User: My target is a helix-turn-helix DNA-binding protein from a viral metagenome, possibly just one domain: MDGLRLLEKTAVPRILVLLLNGKLSRRDFKINVQGGYKTTRKALSVLLEAGLISETQESRHPYRLWTELTPKGYSVARLLDILDVEIRRVIVE

The starting binder is an antibody Fv: VH: QVQLVQSGAEVKKPGSSVKVSCKASGGTFINFGISWVRQAPGQGLEWMGGIIIILGRTNYAQKFQGRVTITADESTSTAYMELSSLRSEDTAVYYCARAELYNLGKSFWGQGTLVTVSS VL: DIQMTQSPSSLSASVGDRVTITCRASQSISRLLNWYQQKPGKAPKLLIYASKWLESGVPSRFSGSGSGTDFTLTISSLQPEDFATYYCQQDKSLLYTFGQGTKVEIK

In silico complex, binder last:
């Protein structure tokens, strides 16, 4: 898959950077990611297929589905975060 | 496989400067963040500063701001750390370390360079 | 700057013991914490990155946990080669900082 094409998909870069803070439930994505359920679900599916995130479901009620970065996803997300910081610095200057 | 080879030990007088080199081989040099970390005898690790080579962005610990300059030469795949206005408390082993920006979980350290500051 | 505080500063343990070292950040660093091992006369060696992931070649007796401000390195069954000094290091900020170190000595 073309790396830039992956990053152009709605919410994908934002979700990756958000997951640097730790695993997130589907509710956490709903609160923190614009674009609604369909956009979030599609982005998570793409990231899962790319091997950049993994999912773990709780075995007891409320059976929450947790999403977290894989080691490869962590590498990509850290680079995006560093780039975001640099872009903001350049814009201010 | 990445290797970081540092310049040899130096003996310096107070008030002078030292410039330690760190030559990288293996991997793509511009994909690296290079950090400089020192360790005084019997003491812990102290981060001094680093450079994100592809961006040309340097960051320095506040303690060393104004005394340390970190540079990189892409043509020779070599990073440099220069510390000025040396004092006896700057006697330490100076390490360069590479954090791969694209492959986290890999960390490579140079062999260390002893800098001794004495009269 | 983000301050990193390790506990304890040193400990004595026997081969086979379970050893736990803690590290506290002065502000949240999420999971962006690394653990290093250093033996005398050698450069530090990365053991764990991102709080919990083992570096290639690191024995499974090493594990890490934590997020936010409190982090733990555990050695489940101490081996003779594990007597060393251990450092935590945050990489949330590009102004990296190390903890003061924890020396693990043979009893």
């Amino acid at each position: 898959m073309d790396g830039l094409r992956l990053l152009e998909k709605t919410a994908v870069p934002r979700i990756l950077v958000l997951l640097l803070n730790g695993k997130l439930s589907r509710r956490d994505f709903k609160i923190n990611v614009q674009g609604g359920y369909k956009t979030t679900r599609k982005a998570l599916s793409v990231l899962l297929e790319a091997g950049l995130i993994s999912e773990t479901q709780e075995s007891r009620h409320p059976y929450r589905l947790w999403t977290e970065l894989t080691p490869k996803g962590y590498s990509v997300a850290r680079l995006l975060d560093i780039l975001d910081v640099e872009i903001r610095r350049v814009i201010v200057e | 496989q990445v290797q970081l080879v540092q310049s040899g030990a130096e003996v310096k007088k107070p008030g002078s400067s030292v410039k330690v080199s760190c030559k990288a081989s293996g991997g793509t040099f511009i994909n690296f963040g290079i950090s400089w970390v020192r360790q005084a005898p019997g003491q812990g690790l102290e981060w001094m500063g680093g450079i994100i080579i592809i961006l040309g962005r340097t960051n320095y610990a506040q303690k060393f701001q104004g005394r340390v300059t970190i540079t990189a030469d892409e043509s020779t795949s070599t990073a440099y750390m220069e510390l000025s206005s040396l004092r006896s408390e700057d006697t330490a082993v100076y390490y360069c370390a590479r954090a791969e920006l694209y492959n986290l979980g890999k960390s490579f350290w140079g062999q260390g360079t002893l800098v001794t500051v004495s009269s | 700057d983000i301050q990193m505080t390790q506990s304890p500063s040193s400990l004595s343990a026997s081969v086979g013991d379970r050893v736990t070292i803690t590290c506290r950040a002065s502000q949240s660093i999420s999971r962006l914490l690394n653990w290093y091992q250093q033996k005398p006369g050698k450069a530090p060696k990365l053991l764990i990155y991102a709080s919990k992931w083992l570096e290639s070649g690191v024995p499974s007796r090493f594990s890490g946990s934590g997020s936010g401000t409190d982090f733990t390195l555990t050695i489940s069954s101490l081996q003779p080669e594990d007597f060393a000094t251990y450092y935590c290091q945050q990489d949330k900020s590009l102004l990296y900082t190390f903890g003061q170190g924890t020396k693990v000595e043979i009893k």

How does it sit?

Advisor: All structures and binding effects here are computed and would need testing in the lab. Numbering is sequential along each chain; binder residues carry HC (heavy) or LC (light), and the rest are the target's.

LC Leu32, Ala50 and Trp53 gather around Tyr74, while LC Arg31 and Lys52 form salt bridges with Glu68. HC Leu101, Tyr102 and Leu104 lie along the helix bearing Ser75, Arg78 and Leu79, and HC Leu55 and Arg57 meet Glu86 farther along.

User: LC Asp91 has a backbone hydrogen bond to Arg78, which LC Tyr96 grazes. What's the verdict on LC D91L/Y96W?

Advisor: Unfavourable, with weaker predicted binding and no reliable pose. Losing a negative charge near Arg78 may hurt, though either swap could be responsible.

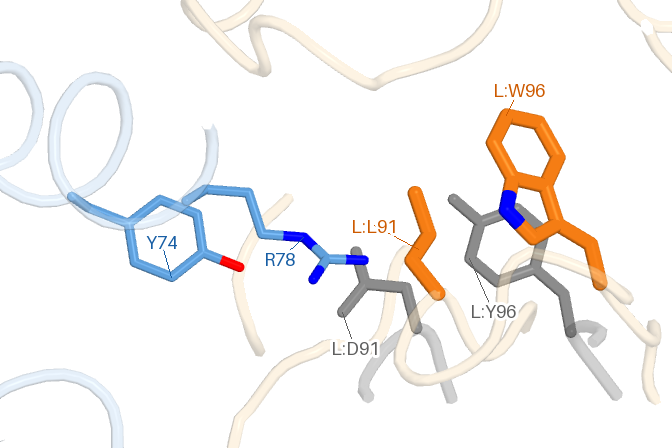
LC D91L/Y96W by Tyr74 and Arg78, with old side chains gray, new ones orange and target residues blue. Only one of the repeated predictions is pictured each time, with dashes for its possible hydrogen bonds; the text counts only contacts that most of the models share.

User: HC Tyr102 rests on Leu79, LC Tyr49 brushes Pro71, and LC Asp91 meets Arg78. Tighter or looser after HC Y102M with LC Y49M/D91Y?

Advisor: Looser, the model predicts. The placement is uncertain, so contacts can't explain it, but this candidate also gives up the aspartate.

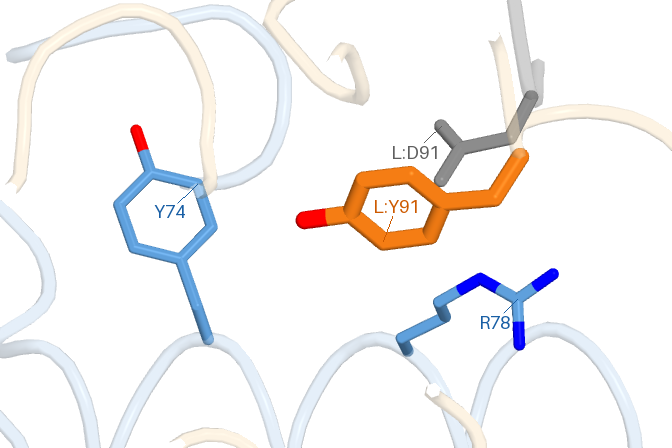
LC D91Y beside Tyr74 and Arg78.

User: With only LC Y49K, at that glancing contact with Pro71, does the binder hold on as well?

Advisor: No, it's predicted to hold less well, without a dependable pose. A charged lysine may suit this spot near the nonpolar proline less than a ring does.

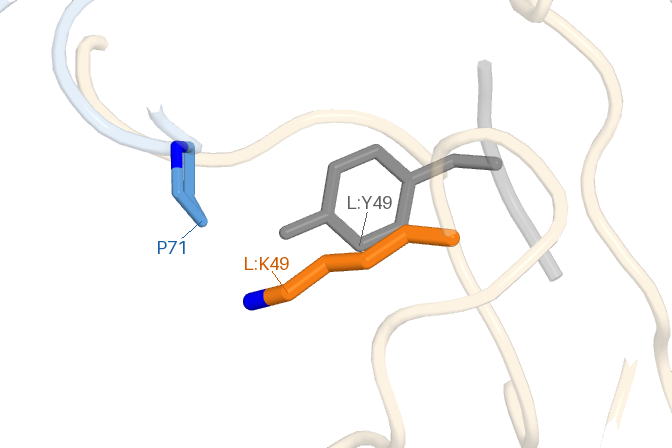
LC Y49K near Pro71.

User: LC Tyr96 only skims Arg78. What's the effect of LC Y96L?

Advisor: Neutral, as modelled. Leucine makes no lasting contact, suggesting the ring contributes little. We keep the starting design.

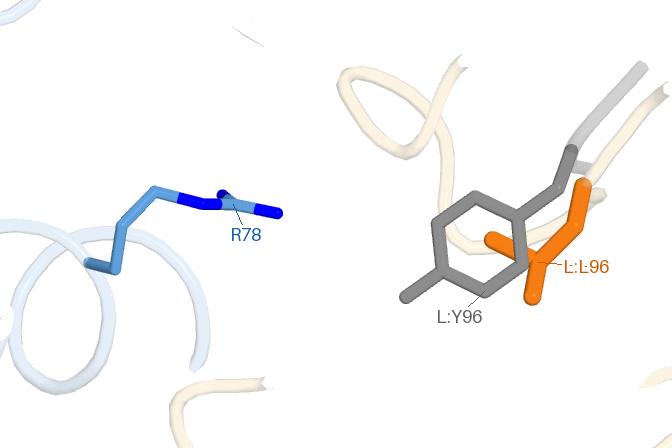
LC Y96L near Arg78.

User: HC Leu104 lies against Ser75 and Arg78, LC Ala50 against Tyr74, and LC Asp91 bonds to Arg78. How would HC L104W with LC A50R/D91I change engagement?

Advisor: Predicted engagement weakens greatly, and no trustworthy pose emerges. Larger side chains may crowd the helix, and the charge balance near Arg78 turns more positive.

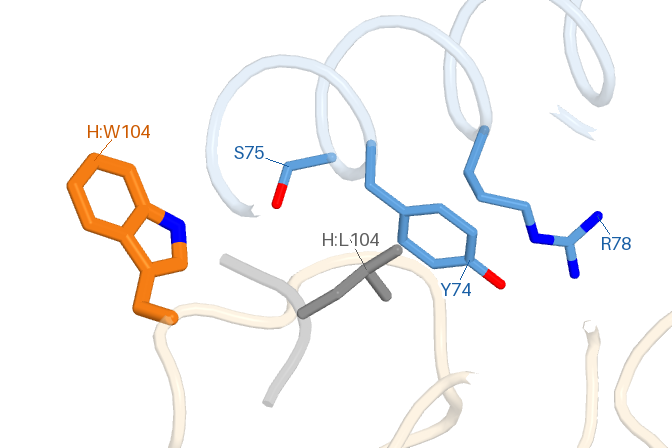
HC L104W overlaid on the earlier design's pose, with Tyr74, Ser75 and Arg78.

User: HC Ile52 grazes Ile82, LC Arg31 pairs with Glu68, and LC Trp53 covers Leu69, Thr70, Pro71 and Tyr74. Does binding survive HC I52L with LC R31I/W53F intact?

Advisor: Yes, and predicted binding improves, making this the best design so far. LC Ile31 packs against Leu20 and Tyr74 and forms a backbone-to-backbone hydrogen bond with Leu20. LC Phe53 lets go of only Leu69, and HC Leu52 still grazes Ile82. Nonpolar packing plausibly outweighs the lost salt bridge, though the swaps share the credit.

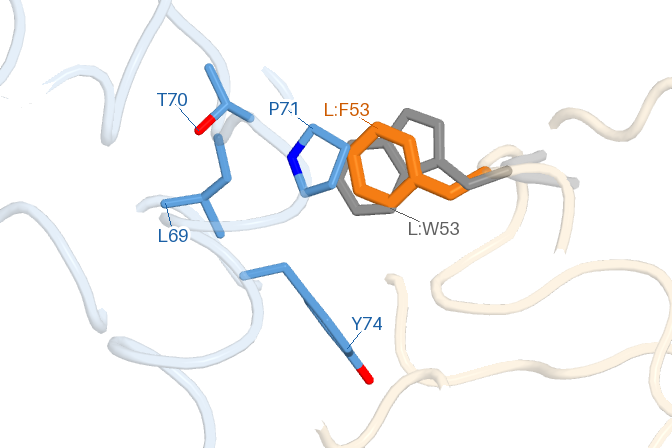
LC W53F with Leu69, Thr70, Pro71 and Tyr74.

User: HC Leu55 leans on Glu86, and LC Ile29 has no stable target contact. What's the verdict on adding HC L55F with LC I29V?

Advisor: Favourable: computed binding improves, and both swaps join the best design so far. HC Phe55 still meets Glu86, and LC Val29 stays off the target. The ring may cover the glutamate's carbon stem better, but the contacts don't settle it.

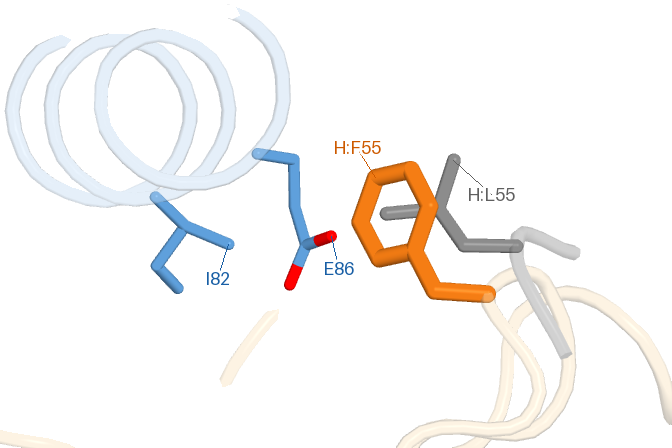
HC L55F beside Ile82 and Glu86.

User: HC Arg57 pairs with Glu86 and touches the like-charged Arg89; LC Tyr49 now rests on Tyr74. Tighter or looser after HC R57Y with LC Y49R?

Advisor: Much looser in the prediction, with no settled pose. Putting a positive charge at LC 49 echoes the lysine swap, although the HC change may also contribute.

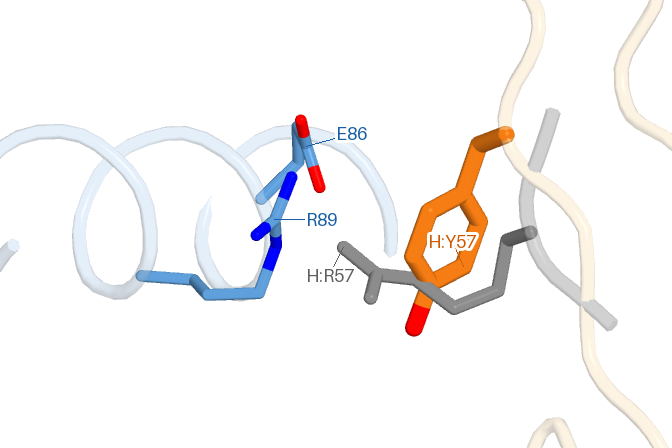
HC R57Y beside Glu86 and Arg89.

User: HC Leu104 sits on Ser75, and LC Ala50 on Tyr74. Does HC L104I with LC A50W hold on as well?

Advisor: No, its predicted hold is far weaker. LC Trp50 reaches Tyr74 and Ser75, but HC Ile104 hardly meets Ser75, and LC Ile31 loses Leu20. The bulky ring may wedge its neighbours out of place.

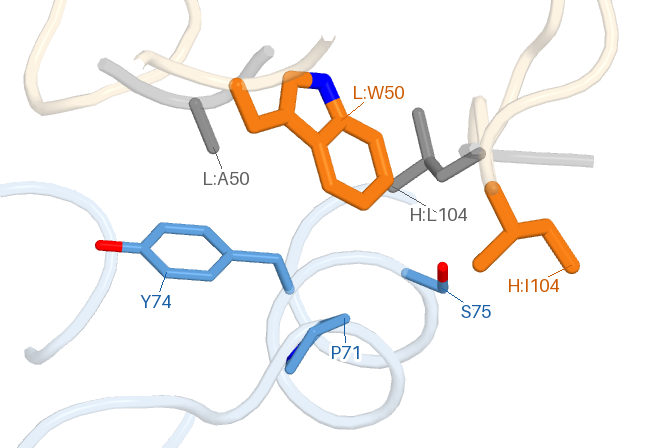
LC A50W and HC L104I with Pro71, Tyr74 and Ser75.

User: HC Phe55 lies against Glu86. What's the effect of HC F55H?

Advisor: Negative, by the model's estimate. Histidine still touches Glu86, so this position probably prefers a greasier side chain to a polar ring.

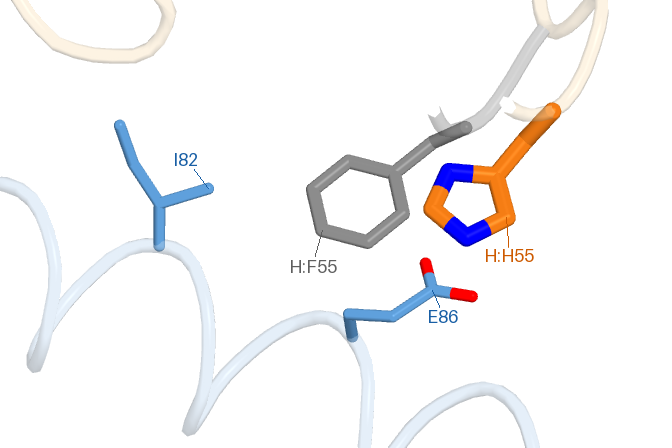
HC F55H beside Ile82 and Glu86.

User: HC Arg57 bridges to Glu86, HC Ala99 is off the target, and HC Tyr102 touches Leu79. How would HC R57T/A99G/Y102S change engagement?

Advisor: It leaves predicted engagement about unchanged, so the swaps aren't kept. HC Thr57 just brushes Glu86 and Arg89, Gly99 stays clear, and Ser102 contacts Ser75 and Leu79. The salt bridge looks dispensable here, perhaps because repulsion from Arg89 goes with it, or because the other swaps compensate.

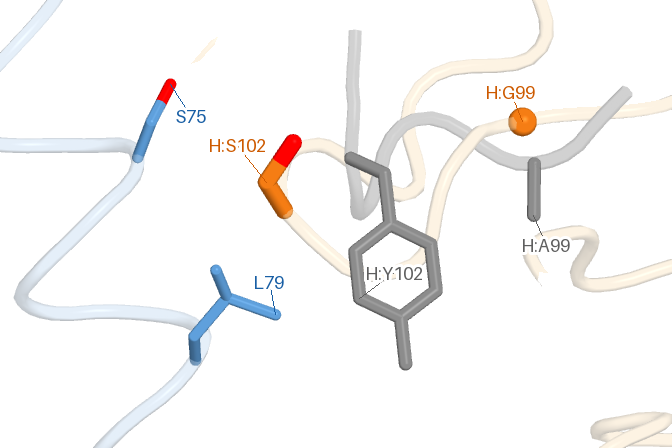
HC Y102S/A99G near Ser75 and Leu79.

User: LC Leu32 packs against Tyr74 and Arg78. Does binding survive LC L32G with HC R57I, at the Glu86 salt bridge?

Advisor: No, it's expected to weaken. LC Gly32 scarcely reaches Tyr74, and although HC Ile57 touches Glu86, HC Phe55 no longer does. Lost packing at both sites is a likely cause.

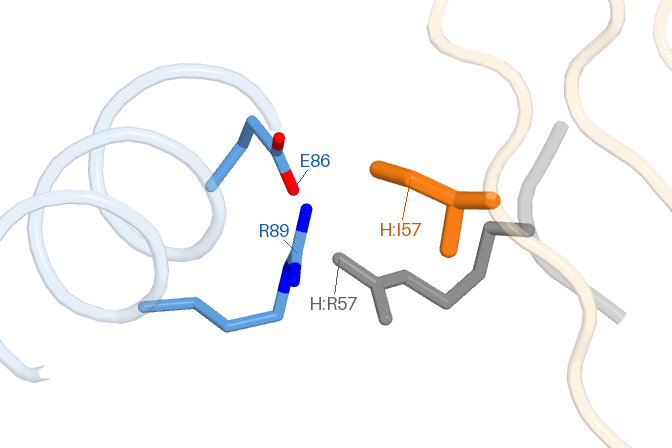
HC R57I beside Glu86 and Arg89.

User: HC Ile30 makes no lasting contact, while LC Ile31 holds Leu20 and Tyr74. What's the verdict on HC I30L with LC I31R?

Advisor: Strongly unfavourable, with much weaker predicted binding. HC Leu30 stays off the target. LC Arg31 regains Glu68 and HC Arg57 picks up Glu93, but these salt bridges seem poor payment for the lost packing and backbone bond.

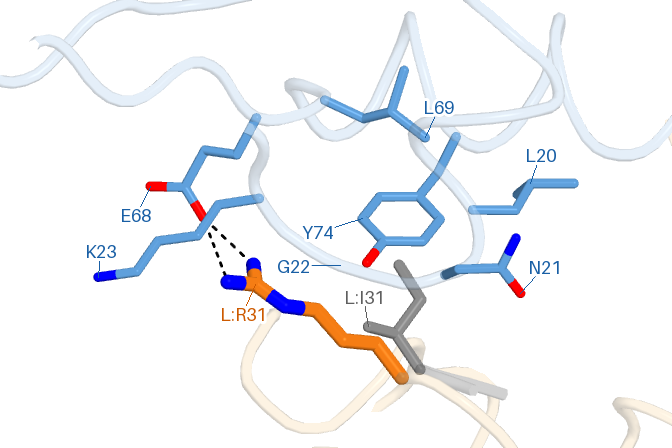
LC I31R amid Leu20, Glu68 and Tyr74.

User: Tighter or looser after HC R57H with LC I31G, changing the partners of Glu86 and Leu20?

Advisor: Far looser, as computed. HC His57 touches Glu86 and Arg89 without a salt bridge. LC Gly31 keeps the backbone bond to Leu20, but it, LC Leu32 and LC Tyr49 all lose Tyr74. That bond alone apparently isn't enough.

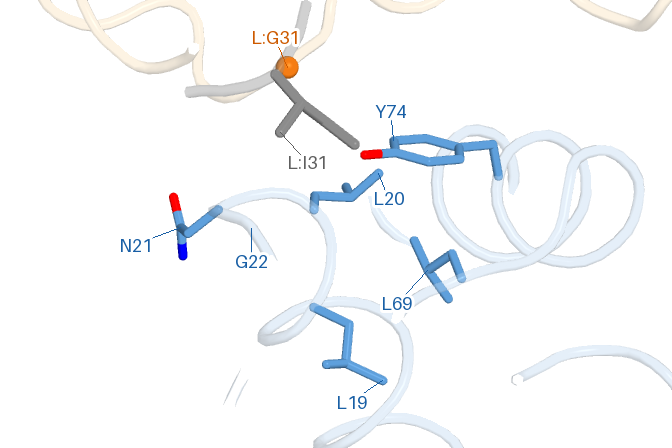
LC I31G near Leu20, Asn21 and Tyr74.

User: LC Leu32 touches Tyr74 and Arg78, and LC Asp91 now forms a salt bridge with Arg78. Does LC L32T/D91Y hold on as well?

Advisor: No, the modelled hold is weaker. LC Thr32 keeps only Arg78. LC Tyr91 packs on Tyr74 and hydrogen-bonds to it and, through the backbone, to Arg78, which probably doesn't replace the charge pair and leucine packing.

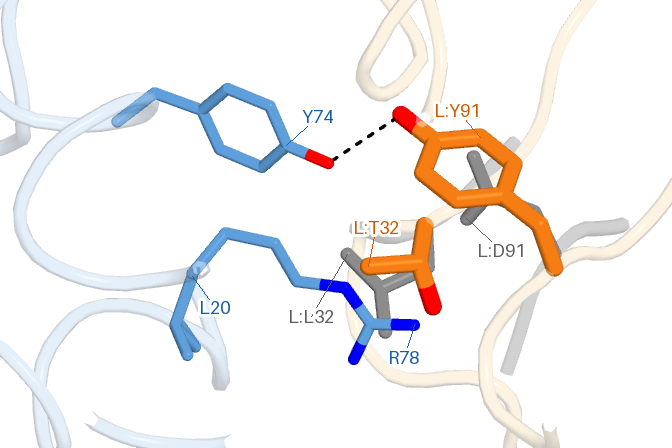
LC L32T/D91Y with Leu20, Tyr74 and Arg78.

User: HC Leu104 meets Ser75, LC Ile31 meets Leu20 and Tyr74, and LC Tyr49 meets Tyr74. What's the effect of HC L104I with LC I31L/Y49W?

Advisor: Negative, and heavily so in the prediction. HC Ile104 shifts to Arg78. LC Leu31 keeps the backbone bond and Tyr74 but packs on Asn21 and Gly22 instead of Leu20. LC Trp49 touches Pro71 and Tyr74, while LC Phe53 loses Thr70. Shape seems to matter even among nonpolar residues.

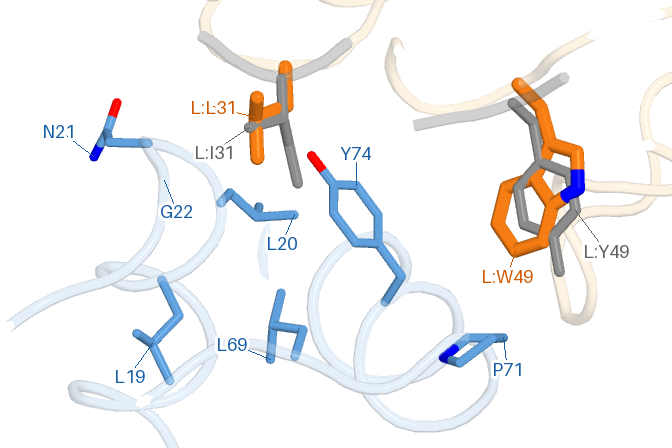
LC I31L/Y49W around Leu20, Pro71 and Tyr74.

User: HC Ile54 and LC Leu95 lack stable target contacts, unlike LC Ile31 on Leu20 and Tyr74. How would HC I54L with LC I31R/L95V change engagement?

Advisor: It sharply weakens predicted engagement. LC Arg31 reaches Glu68, Gly22 and Tyr74 but abandons Leu20, and LC Tyr49 loses Tyr74. The other swapped residues stay off the target, so suspicion again falls on the arginine.

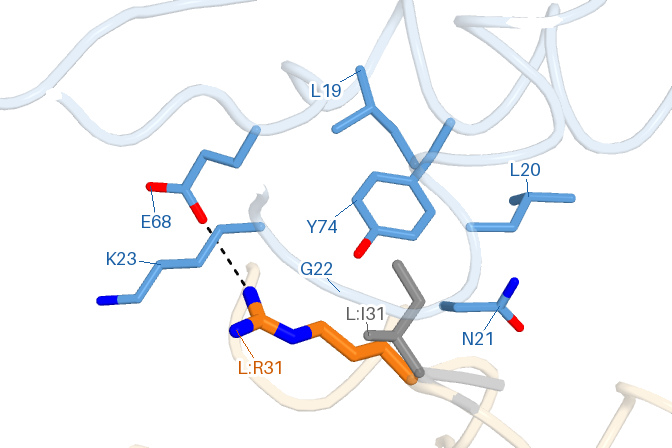
LC I31R near Leu20, Gly22, Glu68 and Tyr74.

User: LC Ser30 hydrogen-bonds to Asn21. Does binding survive LC S30G intact?

Advisor: Yes, and it's predicted to improve, so the swap is kept. LC Gly30 only brushes Leu20 and Asn21. HC Arg57 gains packing on Glu86, while HC Tyr102 loses Leu79 and LC Phe53 loses Tyr74. The contacts don't explain the gain; glycine may let the loop settle more comfortably.

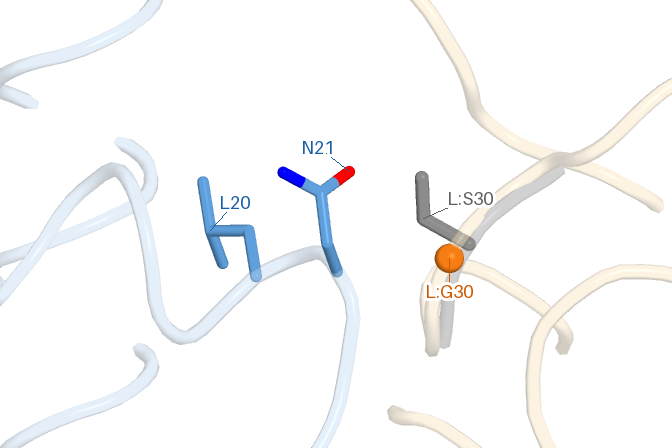
LC S30G beside Leu20 and Asn21.

User: Which design comes out on top?

Advisor: That one, carrying HC I52L/L55F and LC I29V/S30G/R31I/W53F. It has a confidently modelled interface and far better predicted binding than the start: VH: QVQLVQSGAEVKKPGSSVKVSCKASGGTFINFGISWVRQAPGQGLEWMGGILIIFGRTNYAQKFQGRVTITADESTSTAYMELSSLRSEDTAVYYCARAELYNLGKSFWGQGTLVTVSS VL: DIQMTQSPSSLSASVGDRVTITCRASQSVGILLNWYQQKPGKAPKLLIYASKFLESGVPSRFSGSGSGTDFTLTISSLQPEDFATYYCQQDKSLLYTFGQGTKVEIK

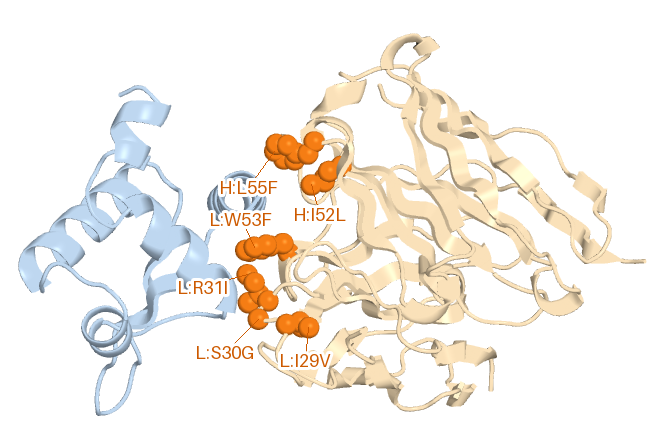
The final complex, target pale blue and binder pale orange, with side chains that differ from the start as orange spheres.

User: So what does this target want?

Advisor: The predictions favour close nonpolar packing around Tyr74 and Leu20, from isoleucine at LC 31, leucine at LC 32, tyrosine at LC 49 and a small alanine at LC 50. Glycine suits LC 30, and LC Phe53 covers Thr70 and Pro71.

Along the helix, they favour HC Leu104 on Ser75 and Arg78, HC Leu101 on Leu79, LC Leu94 on Ile82 and HC Phe55 on Glu86, though HC 101 and LC 94 are never varied. LC Asp91 pairs with Arg78 and LC Lys52 with Glu68, while HC Arg57 looks more negotiable.

They disfavour lysine at LC 49 and histidine at HC 55. From combined swaps, and so less certainly, they also argue against arginine at LC 31, bulk at LC 50, shrinking LC Leu32, and replacing LC Asp91 or HC Leu104.